Designing an antibody against a bacterial rhodanese domain-containing protein

The surface this antibody covers on its target, a bacterial rhodanese domain-containing protein, centres on a helix rich in glutamine and arginine. It extends into the charged loop after that helix and onto neighbouring patches from later in the chain. All structures and binding effects here are computed, not measured, and may be mistaken.

The target sequence: MPKTFGQMVSEAMAAVTAVKPAEAQRRLQQDRNILVIDVRDAADILLTGRIPGAVNISYGSLTYKADQGVPQEWRDPRLQDRSRPIITYCILGPLGTLGAKLLKDMGFTNVAFVEGGIQGWKDAGLPTEAQ

The starting antibody Fv: VH: EVQLVQSGAEVKKPGASVKVSCKASGYTSTADFIYWVRQAPGQGLEWIGEILPVNGETNFNEKFKSRATLTVDTSTSTAYLELSSLRSEDTAVYYCARLGDDDYWGQGTLVTVSS VL: DIQMTQSPSSLSASVGDRVTITCKASQNIFKSLAWFQQKPGKAPKGLIRSASTLESGVPSRFSGSGSGTDFTLTISSLQPEDFATYYCQQLFDSTLTFGQGTKVEIK

Structure prediction before any mutation:
Amino acid sequence: MPKTFGQMVSEAMAAVTAVKPAEAQRRLQQDRNILVIDVRDAADILLTGRIPGAVNISYGSLTYKADQGVPQEWRDPRLQDRSRPIITYCILGPLGTLGAKLLKDMGFTNVAFVEGGIQGWKDAGLPTEAQ
Amino acid sequence: EVQLVQSGAEVKKPGASVKVSCKASGYTSTADFIYWVRQAPGQGLEWIGEILPVNGETNFNEKFKSRATLTVDTSTSTAYLELSSLRSEDTAVYYCARLGDDDYWGQGTLVTVSS
Amino acid sequence: DIQMTQSPSSLSASVGDRVTITCKASQNIFKSLAWFQQKPGKAPKGLIRSASTLESGVPSRFSGSGSGTDFTLTISSLQPEDFATYYCQQLFDSTLTFGQGTKVEIK
Repeated sequence: MPKTFGQMVSEAMAAVTAVKPAEAQRRLQQDRNILVIDVRDAADILLTGRIPGAVNISYGSLTYKADQGVPQEWRDPRLQDRSRPIITYCILGPLGTLGAKLLKDMGFTNVAFVEGGIQGWKDAGLPTEAQ
Repeated sequence: EVQLVQSGAEVKKPGASVKVSCKASGYTSTADFIYWVRQAPGQGLEWIGEILPVNGETNFNEKFKSRATLTVDTSTSTAYLELSSLRSEDTAVYYCARLGDDDYWGQGTLVTVSS
Repeated sequence: DIQMTQSPSSLSASVGDRVTITCKASQNIFKSLAWFQQKPGKAPKGLIRSASTLESGVPSRFSGSGSGTDFTLTISSLQPEDFATYYCQQLFDSTLTFGQGTKVEIK
């Protein structure tokens, strides 16, 4: 049986840490080294804005950008320290969860995703940045 | 510039409650957590809890969860810690702090619990 | 709960000495650790976040290092104004535990 999107998300949710928006905000205020990754395609960010300080790295490019065995010009310098704390997110949670699982599989040791994505963030009353 | 000004010293009897205020002056964000920490005489720092003003979400040290209440009045930029069922070991200086781009601490409020 | 253990509990040092204070966590907290300074009669002051990042306005003689469970605060050349008690705090989980403190006395 082929694995479905829902099965992939369920497996990822069991393997990675979820953080609620308020907890994510607390961590960001206390640890300026956290990299927050919006894993959507860039066009989608125009519709919602982003979590303040977040960088956009599409899920489809996370693998080679975080890899240390590919040519240097493919790498993202922000993803070359596997001990760096990472928080991923998307619109509603599922793709952000898959992004966190992907980075964990690649050896990142402190990875979480924002429960409910940027929508959950907005529902908690937290500010966004335009892009 | 941001300043945090706390209410004055209090003397309470065991079993009473105390409510400490922490008023911010200057610009502050409702997305900046307000922290509460206490320090008994001659002792170390002890975290009590935190509140996120924008939505009122709180997180507590389990030791205080049943007796502590954190609130905020965003219209007056004032946070409150209420601690009930006071005991002599609750005698301490109580501090508030705001976490944001810069951290700001209140001057502390001495609460004395004596019979 | 994550327990934070500081050592030593107190120390005496002369101006110009290099001072080292340690903090041990009961579990891996990665680099989620802050250091605070408190002078007598004053509120605490943040010194270091993320184990090694100096807060704004903190003199460069202060430095932090470590990750995982073992962390160090170093004062490279102790000054008279560094007489204080120093605290570590874990920021990894919601229990936000402080260490018991290290009192630095200047002779």

Residues are numbered sequentially along each chain. Each mutant is made from and compared with the running best, initially the starting design.

Should heavy Asp32Tyr be considered a gain-of-binding mutant?

Result: Yes, it is predicted to gain binding. In CDR-H1, aspartate's hydrogen bond to target Gln29 gives way to a ring resting against that residue. Heavy Asp101 and Asp102 gain salt bridges to target Arg32. Light Arg49 shifts its hydrogen bond from the target's Gln29 backbone to Gln30 and no longer sits near the like-charged Arg32. This better charge pairing probably contributes. The substitution is carried forward.

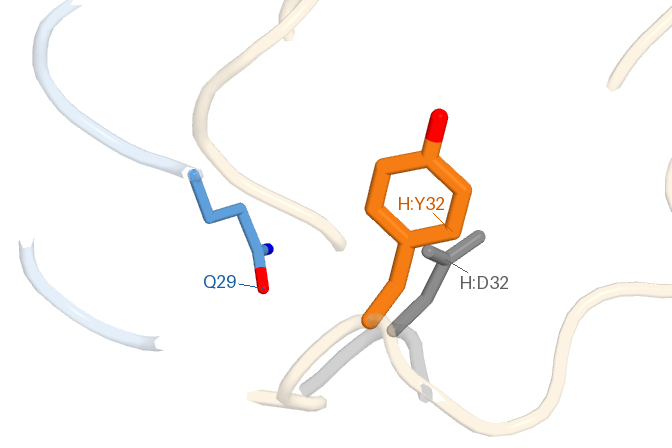
Heavy Asp32Tyr beside target Gln29, with the old side chain gray, the new one orange and target residues blue. Each close-up shows one of several predicted models, with close polar atoms joined by dashes; some don't hold up in repeat predictions, and the text doesn't count them.

What's the verdict on heavy Phe33Val?

Result: Unfavourable, with far weaker predicted binding. This CDR-H1 phenylalanine lies across target Ala22, Gln25 and Arg26, while its backbone hydrogen-bonds to Gln29. With valine, the antibody cannot be placed reliably. A short, branched side chain probably cannot cover the same stretch of helix.

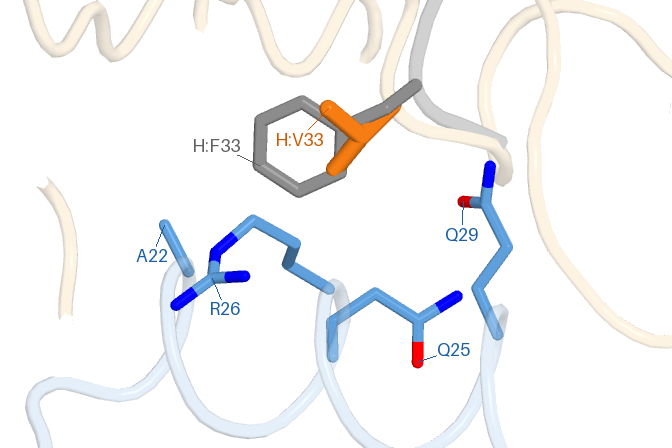
Heavy Phe33Val with target Ala22, Gln25, Arg26 and Gln29.

Does heavy Phe33Tyr impair binding to the target?

Result: Yes, predicted binding is severely impaired. Tyrosine retains the contacts with target Arg26 and Gln29 and hydrogen-bonds to the Ala22 backbone, but no longer nestles against Ala22 and Gln25. Light Phe92 gains a backbone hydrogen bond to target Arg26, while heavy Leu52 loses target Leu126 and heavy Asp102 loses its salt bridge. The site seems too closely fitted for an extra hydroxyl.

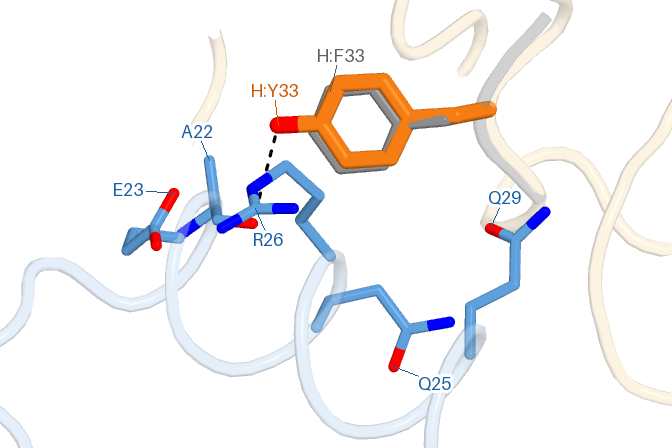
Heavy Phe33Tyr with target Ala22, Glu23, Gln25, Arg26 and Gln29.

True or false: heavy Gly100Met strengthens binding.

Result: False; modelled binding gets much weaker. This CDR-H3 glycine only grazes target Gln29 and Gln30, and methionine leaves the complex without a dependable arrangement. The loop may need glycine's small size or backbone freedom to approach the helix.

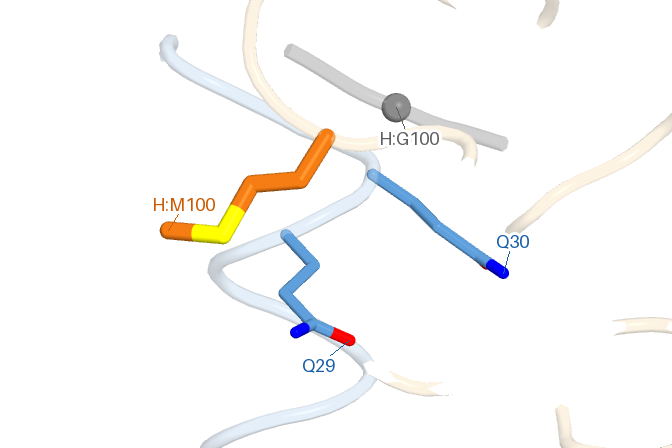
Heavy Gly100Met beside target Gln29 and Gln30.

If heavy Phe33Glu and light Arg49Ile went in together, would the complex be more or less stable?

Result: Far less stable, by prediction, with no trustworthy binding geometry. Glutamate puts a charge where the ring covers the helix, and isoleucine cannot supply the framework arginine's hydrogen bond to target Gln30. Either could be costly, and the pair cannot separate them.

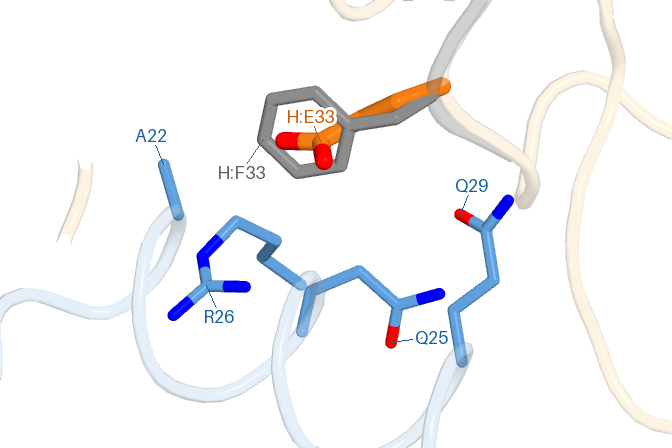
Heavy Phe33Glu, laid onto the earlier design's pose, with target Ala22, Gln25, Arg26 and Gln29.

Should heavy Leu99Glu be considered a gain-of-binding mutant?

Result: No, it is expected to lose a great deal of binding. This CDR-H3 leucine hydrogen-bonds through its backbone to target Gln29 and Gln30. Glutamate has the same backbone atoms, yet the mutant's placement is uncertain. Perhaps the nonpolar side chain supports the loop shape those bonds require.

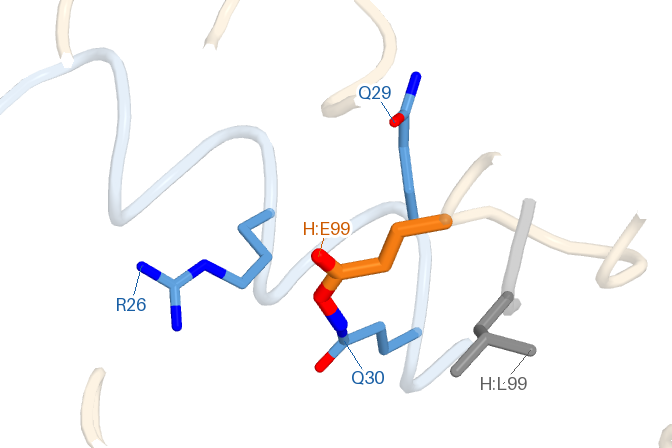
Heavy Leu99Glu with target Arg26, Gln29 and Gln30.

What's the verdict on light Ser32Asn together with light Asp93Glu?

Result: Favourable: predicted binding improves. In CDR-L1, serine has no consistent target contact, whereas the longer asparagine just reaches target Asp31 and Asn110. In CDR-L3, either acid merely brushes target Arg26, but that arginine gains a hydrogen bond from the light Phe92 backbone and contact with light Ser94. Heavy Phe33 loses touch with target Gln25, heavy Glu50 stops resting against Arg26, and heavy Asp102 gives up its salt bridge. A closer light-chain fit may outweigh these losses. Neither substitution can be credited alone, and both are carried forward.

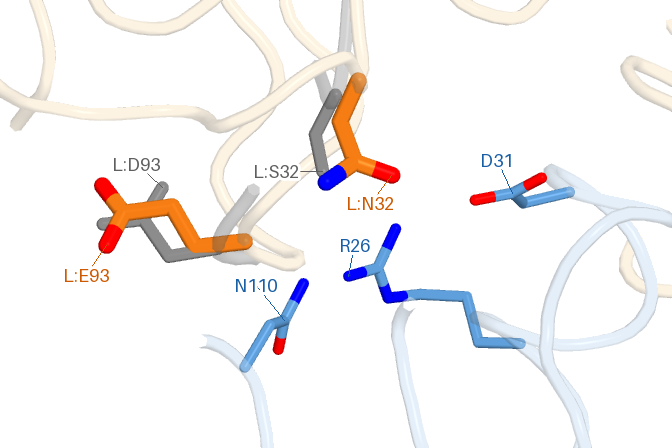
Light Ser32Asn and Asp93Glu with target Arg26, Asp31 and Asn110.

Does heavy Tyr32Val impair binding?

Result: Yes, computed binding falls sharply. Valine still touches target Gln29, but the backbone-to-backbone hydrogen bond between heavy Asp101 and Gln29 disappears. Since tyrosine outperforms both aspartate and valine, its broad ring may help seat the neighbouring loop.

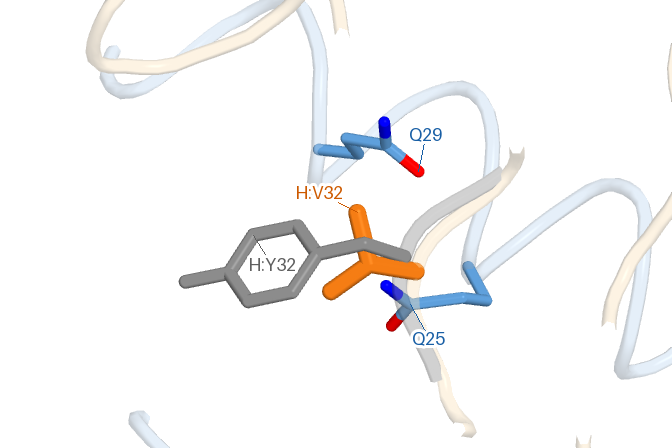
Heavy Tyr32Val beside target Gln25 and Gln29.

True or false: light Phe30Ile strengthens binding.

Result: False; predicted binding is essentially unchanged. This CDR-L1 phenylalanine leans against target Thr109 and Asn110, while isoleucine keeps only Asn110. Light Phe92 also loses its hydrogen bond to target Arg26. This edge of the interface appears tolerant, and the running best keeps phenylalanine.

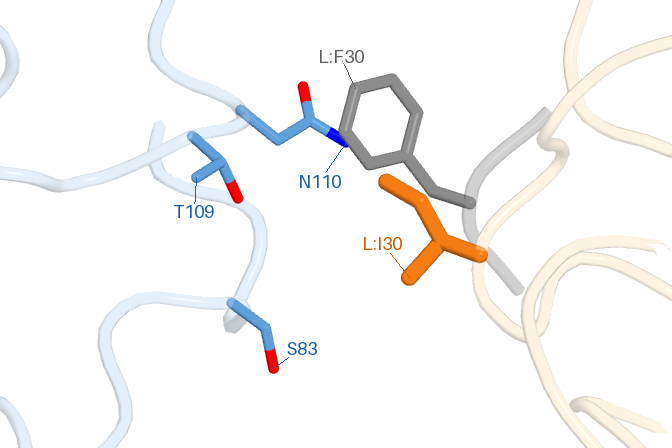
Light Phe30Ile with target Ser83, Thr109 and Asn110.

If heavy Gly100Asp and light Leu91Ile went in together, would the complex be more or less stable?

Result: Much less stable in the model. In CDR-L3, isoleucine preserves leucine's backbone hydrogen bond to target Arg26 and its contact with Gln30. Aspartate presses against target Gln29, which glycine only skims, and heavy Asp101 loses its backbone bond to Gln29. The methionine mutant makes crowding at heavy position 100 the likelier cause, though isoleucine may share the blame.

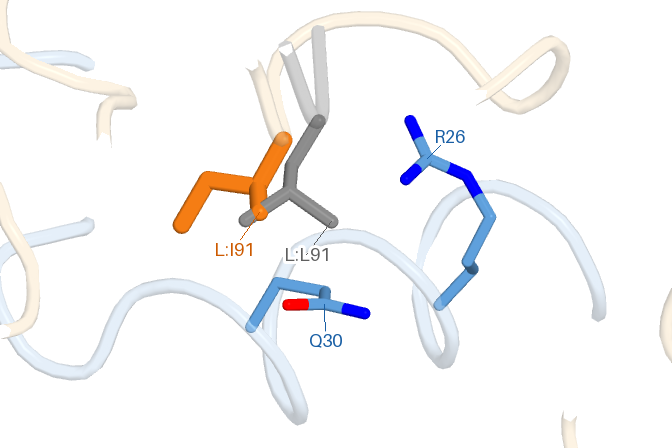
Light Leu91Ile beside target Arg26 and Gln30.

Should heavy Ala31Trp be considered a gain-of-binding mutant?

Result: No, it is predicted to lose binding. Both residues at this CDR-H1 position hydrogen-bond through the backbone to target Gln25 and touch Pro127. The large ring finds no new partner, and the contacts do not explain the decline.

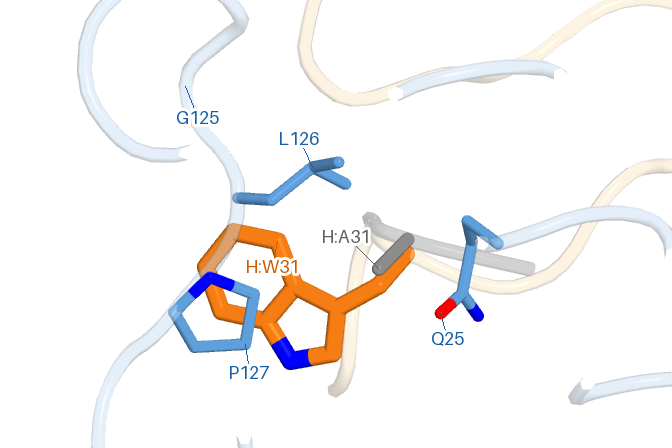
Heavy Ala31Trp with target Gln25, Gly125, Leu126 and Pro127.

What's the verdict on heavy Phe33Ile together with light Phe92Leu?

Result: Unfavourable, with much weaker modelled binding and no convincing fit to the target. Beforehand, the heavy ring covers target Ala22 and Arg26, and light Phe92 in CDR-L3 bonds to Arg26 through its backbone. The result agrees with the other replacements of heavy Phe33, but the light substitution's share is unknown.

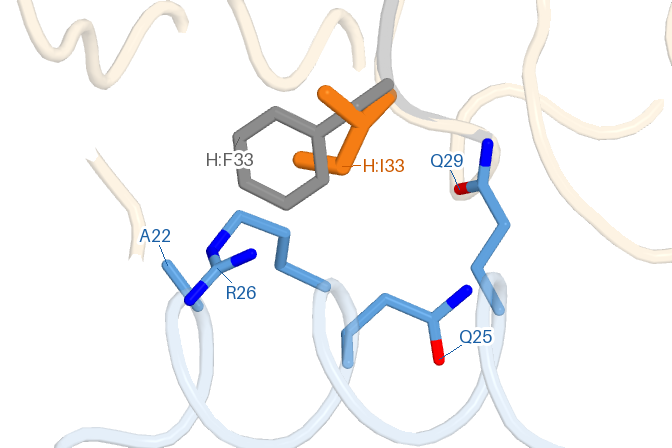
Heavy Phe33Ile with target Ala22, Gln25, Arg26 and Gln29.

Does light Leu91Thr impair binding?

Result: No, it improves predicted binding. Threonine keeps the backbone hydrogen bond to target Arg26 and the contact with Gln30. Heavy Phe33 regains target Gln25, and light Arg49 settles against Gln30. A smaller, polar side chain may suit this glutamine and let its neighbours draw closer. The substitution is carried forward.

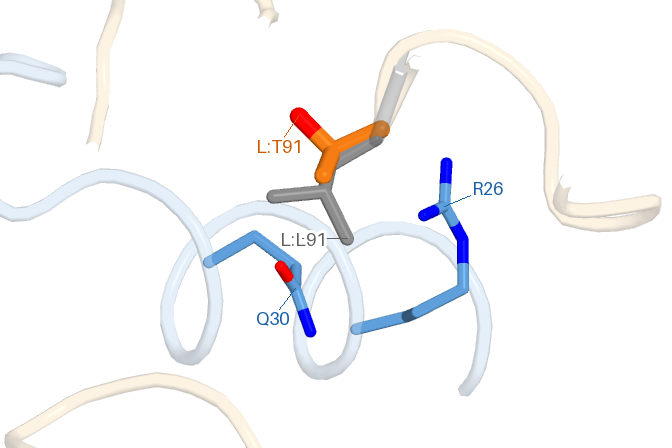
Light Leu91Thr beside target Arg26 and Gln30.

True or false: heavy Ala31Ser together with heavy Asn55Val strengthens binding.

Result: False; binding is computed to be far weaker. Serine keeps alanine's contacts with target Gln25 and Pro127. In CDR-H2, valine touches target Ala124 but cannot replace asparagine's hydrogen bond to its backbone, and heavy Leu52 loses target Leu126. A loosened CDR-H2 is plausible, although neither substitution is tested alone.

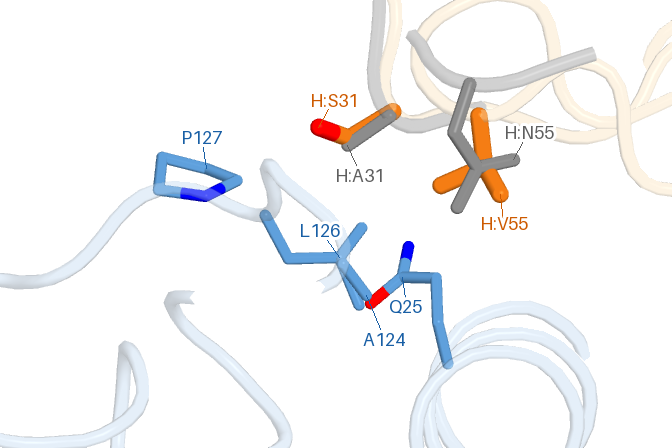
Heavy Ala31Ser and Asn55Val with target Gln25, Ala124, Leu126 and Pro127.

If heavy Tyr35Asn and heavy Leu52Gln went in together, would the complex be more or less stable?

Result: Far less stable, according to the prediction, with no reliable docking. Asparagine is probably too short to reproduce tyrosine's hydrogen bond to target Gln30. Glutamine puts a polar group where the CDR-H2 leucine meets nonpolar target Ala22 and Leu126. Either change could account for the loss.

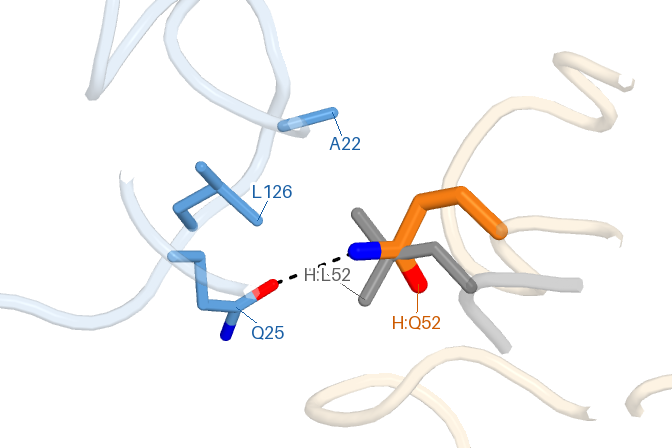
Heavy Leu52Gln with target Ala22, Gln25 and Leu126.

The best design overall carries heavy Asp32Tyr with light Ser32Asn, Leu91Thr and Asp93Glu. It is predicted to bind far better than the start, with a confidently modelled interface.

Its sequence: VH: EVQLVQSGAEVKKPGASVKVSCKASGYTSTAYFIYWVRQAPGQGLEWIGEILPVNGETNFNEKFKSRATLTVDTSTSTAYLELSSLRSEDTAVYYCARLGDDDYWGQGTLVTVSS VL: DIQMTQSPSSLSASVGDRVTITCKASQNIFKNLAWFQQKPGKAPKGLIRSASTLESGVPSRFSGSGSGTDFTLTISSLQPEDFATYYCQQTFESTLTFGQGTKVEIK

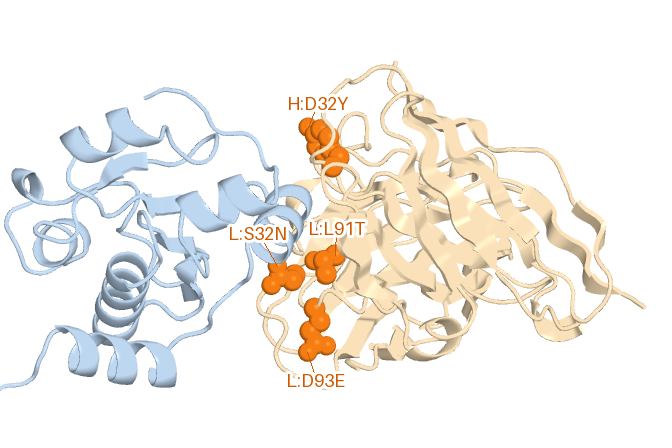
The whole final complex, with the target pale blue, the binder pale orange and side chains that differ from the start as orange spheres.

What does this target want from a binder? The predictions favour close coverage of its helix from Ala22 to Gln30, with phenylalanine at heavy 33 and tyrosine at heavy 32. They favour glycine at heavy 100, between Leu99 and Asp101, whose backbones bond to the helix, with the Asp101 acid pairing with target Arg32. Around target Gln30, the preferred design has hydrogen-bonding heavy Tyr35 and light Arg49 alongside the small, polar light Thr91. Light CDR-L3 holds target Arg26 through backbone bonds, and light Asn32 and Glu93 are supported only as a pair.

Towards the edges, the predictions favour alanine over tryptophan at heavy 31 and accept phenylalanine or isoleucine at light 30. Nonpolar heavy Leu52 and hydrogen-bonding heavy Asn55 look worth keeping, though the evidence for them, as for heavy Tyr35 and light Arg49, comes from paired substitutions. The predictions argue against shrinking heavy Tyr32, adding bulk at heavy 100, charging heavy 99, or replacing heavy Phe33, even with tyrosine.